# Side-chain changes in a minibinder against an N-acetyltransferase domain

The site on this N-acetyltransferase domain-containing protein poses a mixed chemical problem. Its strands carry nonpolar side chains close to arginines, while neighbouring helices and loops present carboxylates. A binder has to cover the nonpolar surface without leaving buried charges unpaired.

Target sequence: MTILYQSQNILIREFIPEDKQLFALLFEDEEVTRYIPQRSTAQYLELFDSTIADYSKGPLGRWGIFDTHSRDFIGMYLTRHFEYVADQVEIGYVLAKKYWGKGIASEASSALIEYCFRNTDTNQVVAVTDLDNIGSQKVLEKAGLRRLNNLKRDEQELAYFMIERAY

Starting minibinder, 63 residues: SISEEALRRLQPIIEELIRRGVLSESEARIFLRRYAAAVAEGERFSFEEAQKFLRRFLFDMSF

Modelled complex:
């Protein structure tokens, strides 16, 4: 089990098989899933199994965010190669609603941006979010990403953010 | 069938996404199962529709 980041507040680590039910429950809250694809519980469990299987294959994936002291499950952080621009790495997150507004998304974003630069050769970490998802846009700006021109995904325009590797 | 031919044309695209790390092999197997299930439920895919189905799947994999 690999730990990506640990502070007094949060622990970010690989999921383990015992986390499968927690992972699925995160996506049952309609407020949590407002801006992400709708999936059945079976589809979330299938994605969880592929997440576990893929940890041995590279440094990017889906990571669990936990409270350092209580060990309560907070949410998930995604890192992956970006579909639309070669050599960019994409980040994204989903937090359980009771953990919103506590600075956790910003802390996790800063930690995973550093992780991506340390563990890949990318010079650019990016994120996309819905144009009306103002909360996520503010989190990304606070984490140091700057807004680019919108990205088109099929017929939808998305807010597109980027941070360059610092030296 | 049309859907089988569309999938055959999509395979090099899937392989390139795997090579780039955009899509894992396990995720590709999930896509193939979903494609097969959609066909079994009566979907008929041209190549362009199969490409769109793949792009939607890639978005679905974001979380």
């Amino acid at each position: 089990m690999t730990i990506l980041y640990q502070s007094q507040n949060i622990l970010i680590r690989e999921f383990i098989p015992e986390d499968k039910q927690l992972f699925a429950l995160l996506f049952e809250d309609e407020e949590v899933t407002r801006y992400i694809p709708q999936r059945s519980t079976a589809q979330y469990l299938e994605l969880f199994d592929s997440t576990i299987a893929d940890y041995s294959k590279g440094p990017l994936g889906r990571w669990g965010i936990f409270d350092t002291h209580s060990r309560d499950f907070i949410g998930m952080y995604l890192t992956r190669h970006f579909e639309y621009v070669a050599d960019q790495v994409e980040i994204g997150y989903v937090l359980a609603k009771k953990y919103w507004g506590k600075g956790i998304a910003s802390e996790a974003s800063s930690a995973l941006i550093e992780y991506c630069f340390r563990n890949t050769d990318t010079n650019q970490v990016v994120a996309v979010t819905d144009l009306d998802n103002i909360g996520s846009q503010k989190v990304l700006e606070k984490a140091g990403l700057r807004r680019l021109n919108n990205l088109k995904r099929d017929e939808q325009e998305l807010a597109y953010f980027m941070i360059e590797r610092a030296y | 069938s049309i859907s089988e031919e569309a999938l055959r044309r999509l395979q090099p695209i899937i392989e390139e996404l795997i090579r780039r790390g955009v899509l894992s092999e396990s995720e590709a197997r999930i896509f193939l199962r979903r494609y097969a299930a959609a066909v079994a439920e009566g979907e008929r895919f041209s190549f362009e529709e199969a490409q769109k189905f793949l792009r939607r799947f890639l978005f679905d994999m974001s979380f």

All structures and binding outcomes described here are computed predictions, not measurements. Each mutant is made from the running best and compared with it, and changed residues always belong to the binder.

## The C-terminal tail

The first mutant is R56N+L58A+D60E+F63L. Binder R56 has no steady partner, L58 touches target E83, the D60 backbone bonds to R39, and F63 lies among I36, M76, G92, Y93 and V94. When these changes are introduced, predicted binding is essentially unchanged, and the starting design is kept. The pose shifts: N56 meets target P37 and R39, E60 pairs with R153, and L63 rests on Y93. Packing lost at binder F59 and M61 may offset these gains.

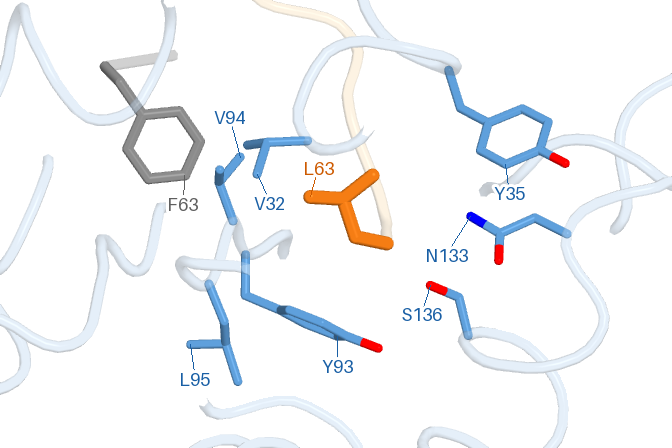
F63L near target Y93, V94 and S136, with the old binder laid onto the new pose, the old side chain gray, the new one orange and target residues blue. The close-ups each come from a single predicted structure, whose polar contacts are dashed; the description keeps to bonds found in a majority of the models.

F59R+D60Q+M61I alters residues that touch target P37 and R153 (F59), R39 (D60), and L47 and R62 (M61). This mutant's predicted affinity rises above that of the running best, and all three changes are carried forward. Q60 adds packing against target P37 and R39, and I61 reaches R80. The closer fit may outweigh placing R59 beside the like-charged target R153, although no change is isolated.

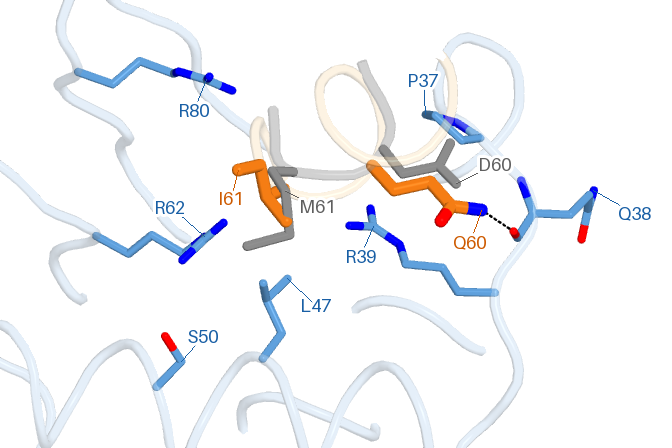
M61I and D60Q with target P37, R39, L47 and R80.

## The first loop, helix 2 and their target neighbours

In R20N+V22N+S26T+S62Y, the outgoing R20 bonds to the backbone of target F82 and E83, V22 lies against H81 and E83, S26 bonds to S50 and D54, and S62 makes only glancing contacts. Versus the running best, this mutant is predicted to be the weaker binder. N22, T26 and Y62 all find hydrogen bonds, but N20 merely brushes target H81, so losing arginine's reach may be the cost.

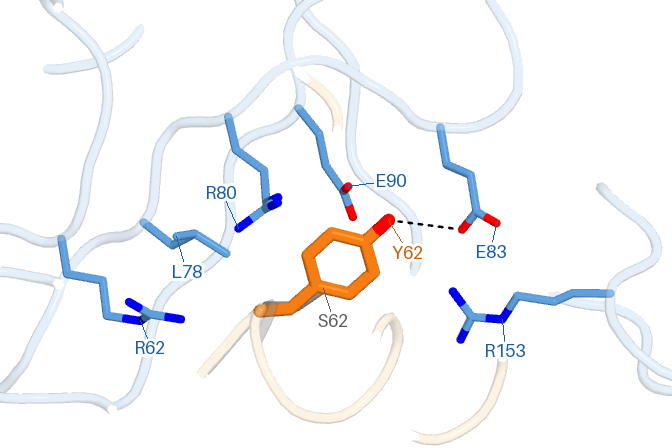
S62Y with target L78, R80 and E83.

S24K+I30H+R34S+L58S replaces S24, which bonds to target D54, I30 and R34, which both engage E46, and the loosely contacting L58. Modelled binding deteriorates sharply. No reliable pose emerges, so disruption of the contacts with these acidic helix residues is only a plausible explanation.

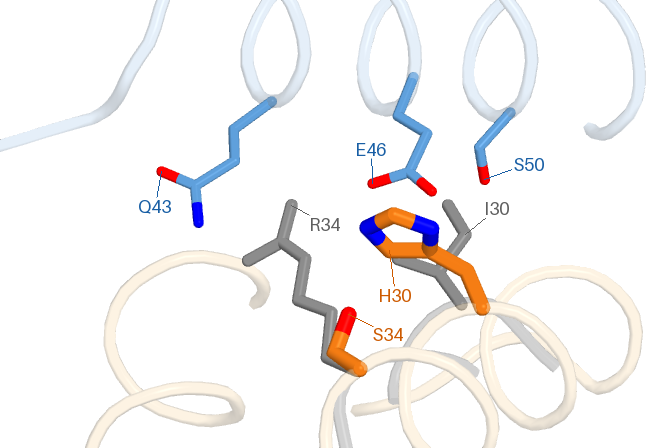
I30H and R34S laid onto the earlier pose, near target Q43, E46 and S50.

R20W+I61Y puts aromatic rings where R20 bonds to the target's F82 and E83 backbone and I61 touches L47 and R80. It yields a binder expected to grip far less firmly, and its placement is uncertain. Tryptophan probably cannot reproduce arginine's hydrogen bonding, though the tyrosine may also contribute.

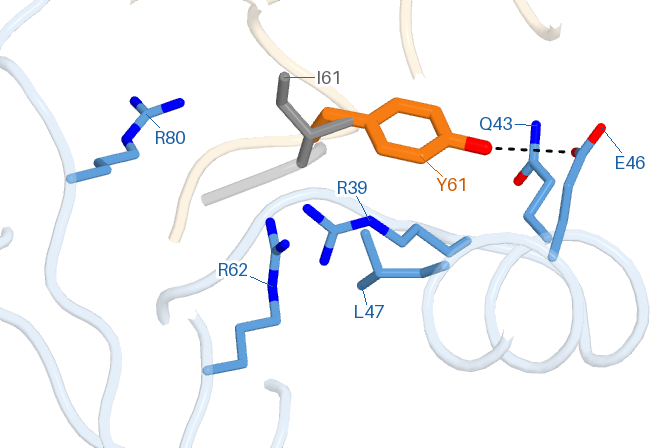
I61Y with target L47, R62 and R80.

V22Q+R55Y changes the valine lying against target H81 and E83 and the arginine paired with D154. With these changes in the running best, computed binding is weakened. Q22 bonds to the target's F82 and E83 backbone, but binder R20 loses its bond to E83, and Y55 only grazes the surface. The salt bridges from binder 55 to target D154 and from binder E27 to target R62 disappear, which may explain the decline.

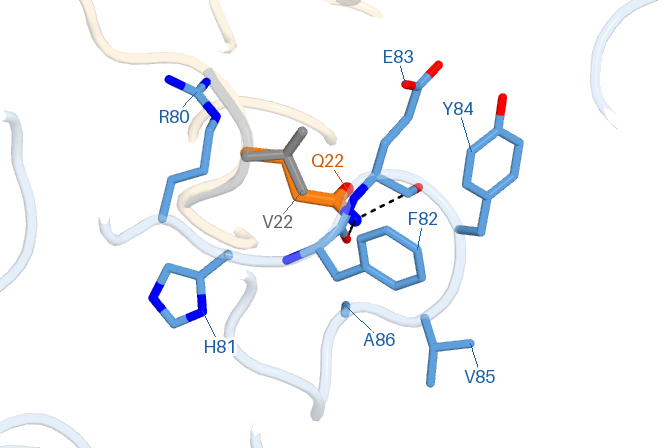
V22Q with target R80, F82, E83 and A86.

## Salt bridges and the terminal residue

R55K+I61Y+F63Y alters the partner of target D154, the isoleucine on target L47 and R80, and the terminal ring beside target M76 and Y93. The mutant's predicted affinity sinks below that of the running best. K55 keeps the salt bridge, but Y61 loses target R80, Y63 loses Y93, and binder R33 releases E46. The added hydroxyls may fit these surroundings poorly.

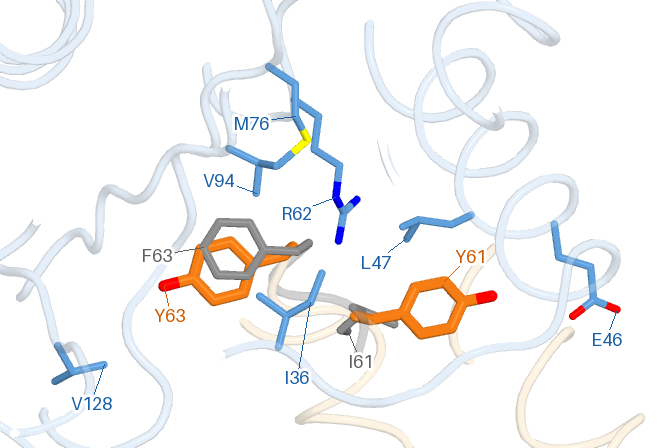
F63Y and I61Y with target I36, L47, M76 and V94.

E27Q+R33F+R55L+R59K replaces the salt-bridge partners of target R62, E46 and D154, respectively, along with the arginine against R153. Compared with the running best, this is predicted to be a much weaker binder. It has no dependable pose, possibly because so much charge pairing is removed at once.

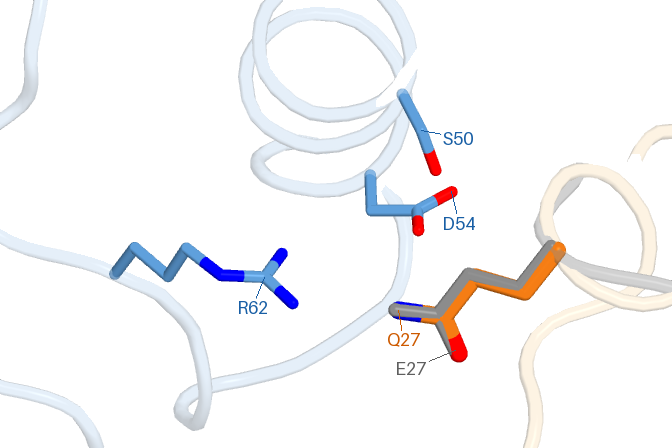
E27Q laid onto the earlier pose, near target S50, D54 and R62.

S24K+E27H changes the serine bonded to target D54 and the glutamate paired with R62. Predicted binding deteriorates greatly, leaving no trustworthy structure. Although lysine complements aspartate in charge, it may be too long here, and histidine offers target R62 no negative charge.

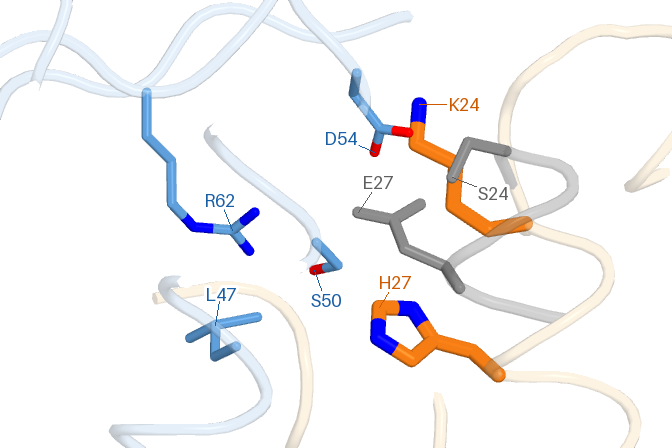
E27H and S24K with target S50, D54 and R62.

In S24N+R34T+L58S+F63N, the original S24 contacts target D54, R34 contacts Q43 and E46, L58 skims R80 and E83, and F63 occupies the nonpolar patch around M76. The changes yield a binder modelled to hold the target much less firmly. Its position is unresolved, but a polar terminal side chain and the loss of R34's charge are both plausible liabilities.

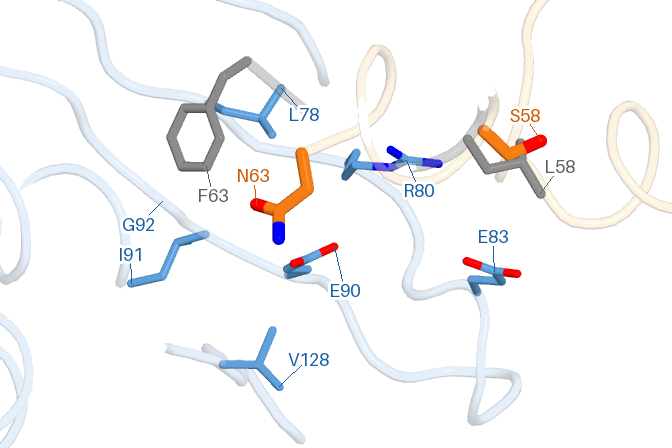
F63N and L58S laid onto the earlier pose, near target L78, R80, E83 and G92.

R59E+F63Q reverses the charge lying against target R153 and replaces the ring touching I36, M76 and V94. When the pair is introduced, predicted binding is greatly weakened, and no clear pose is found. Any attraction between E59 and target R153 may be too small to pay for an amide in nonpolar surroundings.

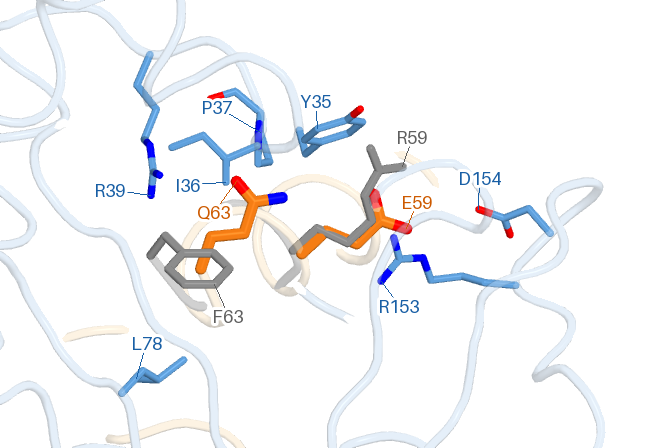
F63Q and R59E laid onto the earlier pose, near target I36, L78 and R153.

R33K+F63V changes an arginine paired with target E46 and that same terminal ring. The mutant's computed affinity rises above that of the running best, and both changes are kept. K33 has no steady partner, while V63 touches target I36 and L78 and retains the backbone bond to R39. A small nonpolar side chain may settle more easily, but the contacts do not clearly explain the gain.

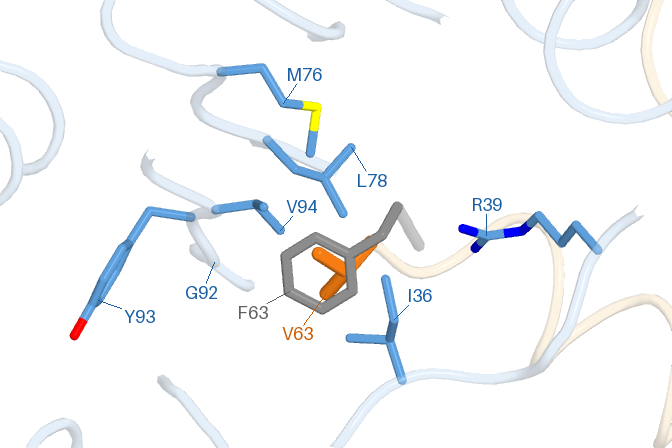
F63V with target I36, R39, M76 and L78.

R34Y+R59K+S62Q replaces R34, on target Q43 and E46, R59, now contacting E83, Y84 and R153, and the lightly engaged S62. Versus the running best, this mutant is predicted to be much the weaker binder. Y34 makes only a hydrogen bond to target E46, K59 keeps just the R153 contact, and Q62 bonds to R153. The lost salt bridges may be responsible, together with the V63 backbone switching from target R39 to R62.

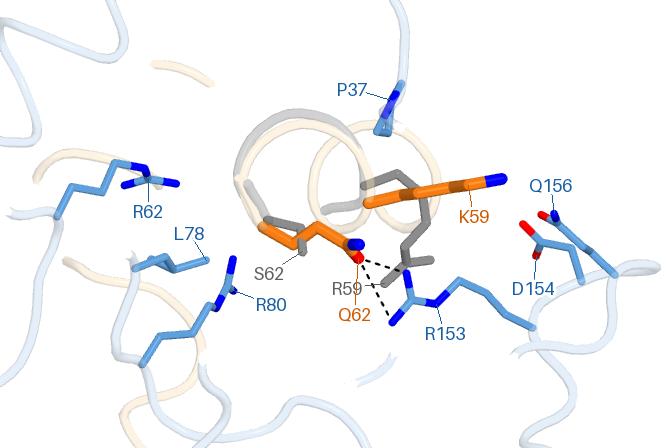
R59K and S62Q with target R80, R153 and D154.

## The target's strands and the surrounding rim

In L17Y+L32E+K33R+I61F, the first three positions start without steady contacts, while I61 touches target L47 and bonds through its backbone to R62. Modelled binding improves, and this mutant becomes the running best. In a shifted pose, F61 lies against target L78, G92 and Y93, Y17 packs against and bonds to E83, and R33 regains E46. E32 has no steady partner. Better coverage of both strands and rim is a likely reason, though the contributions cannot be separated.

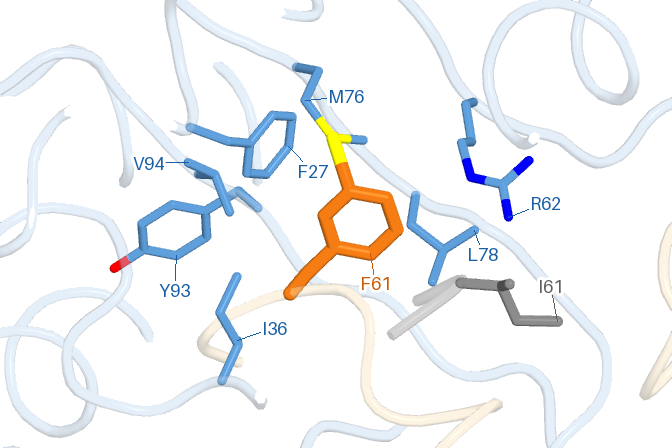
I61F near target M76, L78 and Y93, with the old binder laid onto the new pose.

R20K+V22L+A37E+R56Q changes R20 and V22, which lie along target H81 to E83, the unengaged A37, and R56, now touching target P37 and R39. It yields a binder predicted to grip far less firmly. L22 preserves its contacts and E37 gains none, but K20 gives up the bonds to the target backbone, and binder Q56 and F57 disengage. Positive charge alone appears insufficient at position 20.

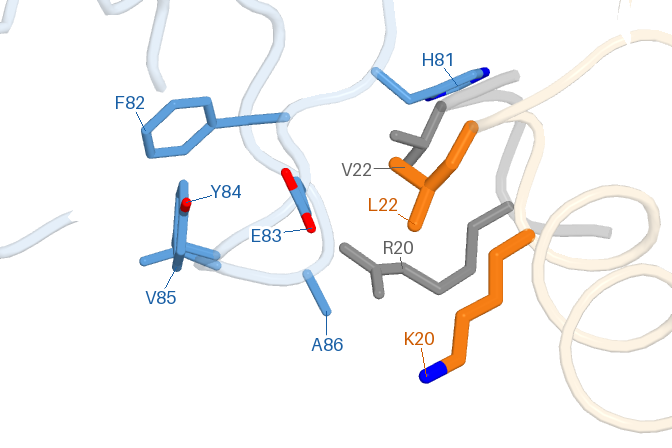
V22L and R20K with target H81, F82 and E83.

Y17I+E27S+R55K+L58W alters residues that contact target E83, R62, D154 and R80, respectively. When these changes enter the running best, computed binding is greatly weakened, and the binder cannot be placed reliably. Removing the Y17 hydroxyl and the E27 charge may matter, as may tryptophan's bulk.

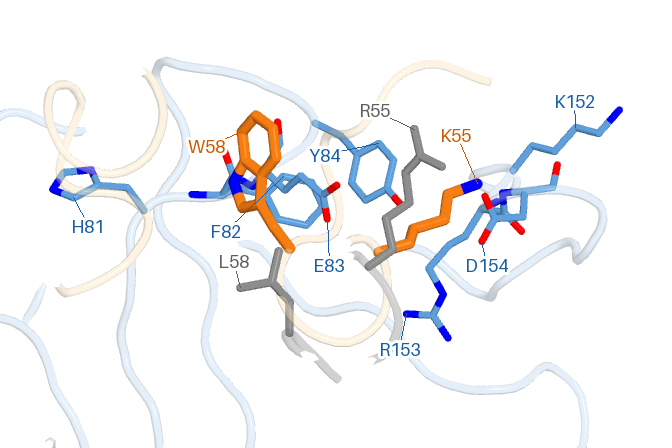
R55K and L58W laid onto the earlier pose, near target E83, R153 and D154.

R20T+V22A+E27I+Q60L replaces the two residues along target H81 to E83 and two partners of target R62, of which Q60 also touches L47. The mutant's predicted affinity sinks far below that of the running best. No credible pose remains, perhaps because nonpolar side chains leave target R62 unpaired and threonine cannot reach the target loop.

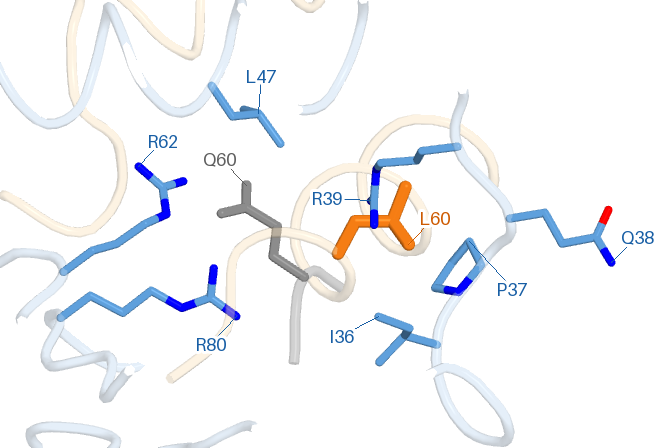
Q60L laid onto the earlier pose, near target R39, L47 and R62.

R33Y+V63L changes an arginine paired with target E46 and the valine now against G92, Y93 and L140. Versus the running best, the mutant is expected to be a far weaker binder. Y33 has no steady contact, while L63 keeps valine's neighbours and adds target A127. An earlier mutant improved despite losing the same salt bridge, so its loss is an incomplete explanation, and the bulk of either new residue may contribute.

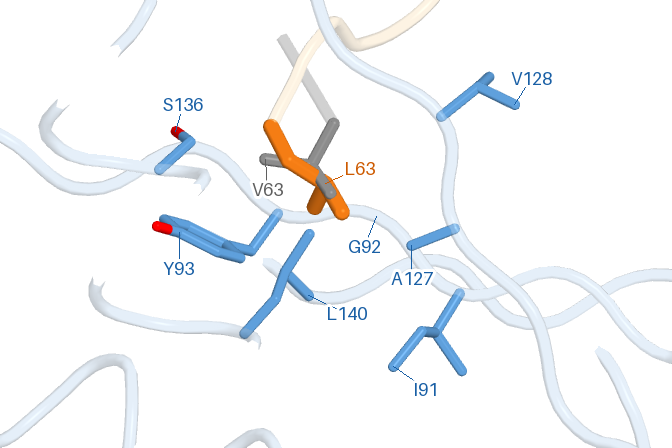
V63L with target G92, Y93, A127 and L140.

R55S+L58Q+F61I replaces R55, paired with target D154, L58, whose backbone bonds to R80, and F61, against L78, G92 and Y93. Predicted binding deteriorates. S55 offers target D154 only a hydrogen bond, Q58 keeps the backbone bond, and I61 trades Y93 for M76 and V94. Binder K52 also leaves target D154, so a looser hold on that aspartate and the missing ring are both plausible causes.

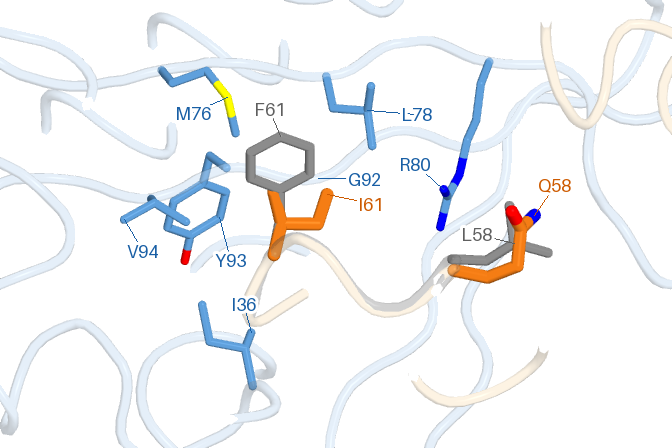
F61I and L58Q with target M76, L78, R80 and Y93.

## The whole interface

The best design overall is the L17Y+L32E+K33R+I61F mutant. Because position 33 returns to arginine, it differs from the start by L17Y+L32E+F59R+D60Q+M61F+F63V. It is predicted to bind far better than the starting design, and its interface is modelled with confidence.

Final sequence: SISEEALRRLQPIIEEYIRRGVLSESEARIFERRYAAAVAEGERFSFEEAQKFLRRFLRQFSV

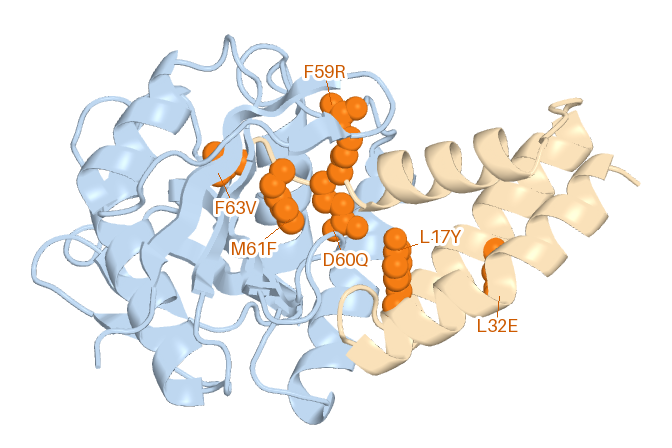
The final complex, with the target pale blue, the binder pale orange and side chains that differ from the start as orange spheres.

The predictions favor a nonpolar tail on the target's strands, with phenylalanine at binder position 61 against L78, G92 and Y93, and a compact valine at 63 near L140. At the rim, they favor binder R20 bonding to the target's F82 and E83 backbone, supported by Y17 and V22. Small hydroxyl side chains at binder 24 and 26 suit target D54, while binder E27 and Q60 satisfy target R62. Arginines at binder 34 and 55 pair with target E46 and D154, whereas the salt bridge from binder 33 appears more dispensable.

Because every mutant combines changes, these preferences remain inferences. The predictions disfavor polar side chains at binder 63, tyrosine at 61, replacing R20 or S24, and removing the charge at 27, 34 or 55, even where new hydrogen bonds form in exchange.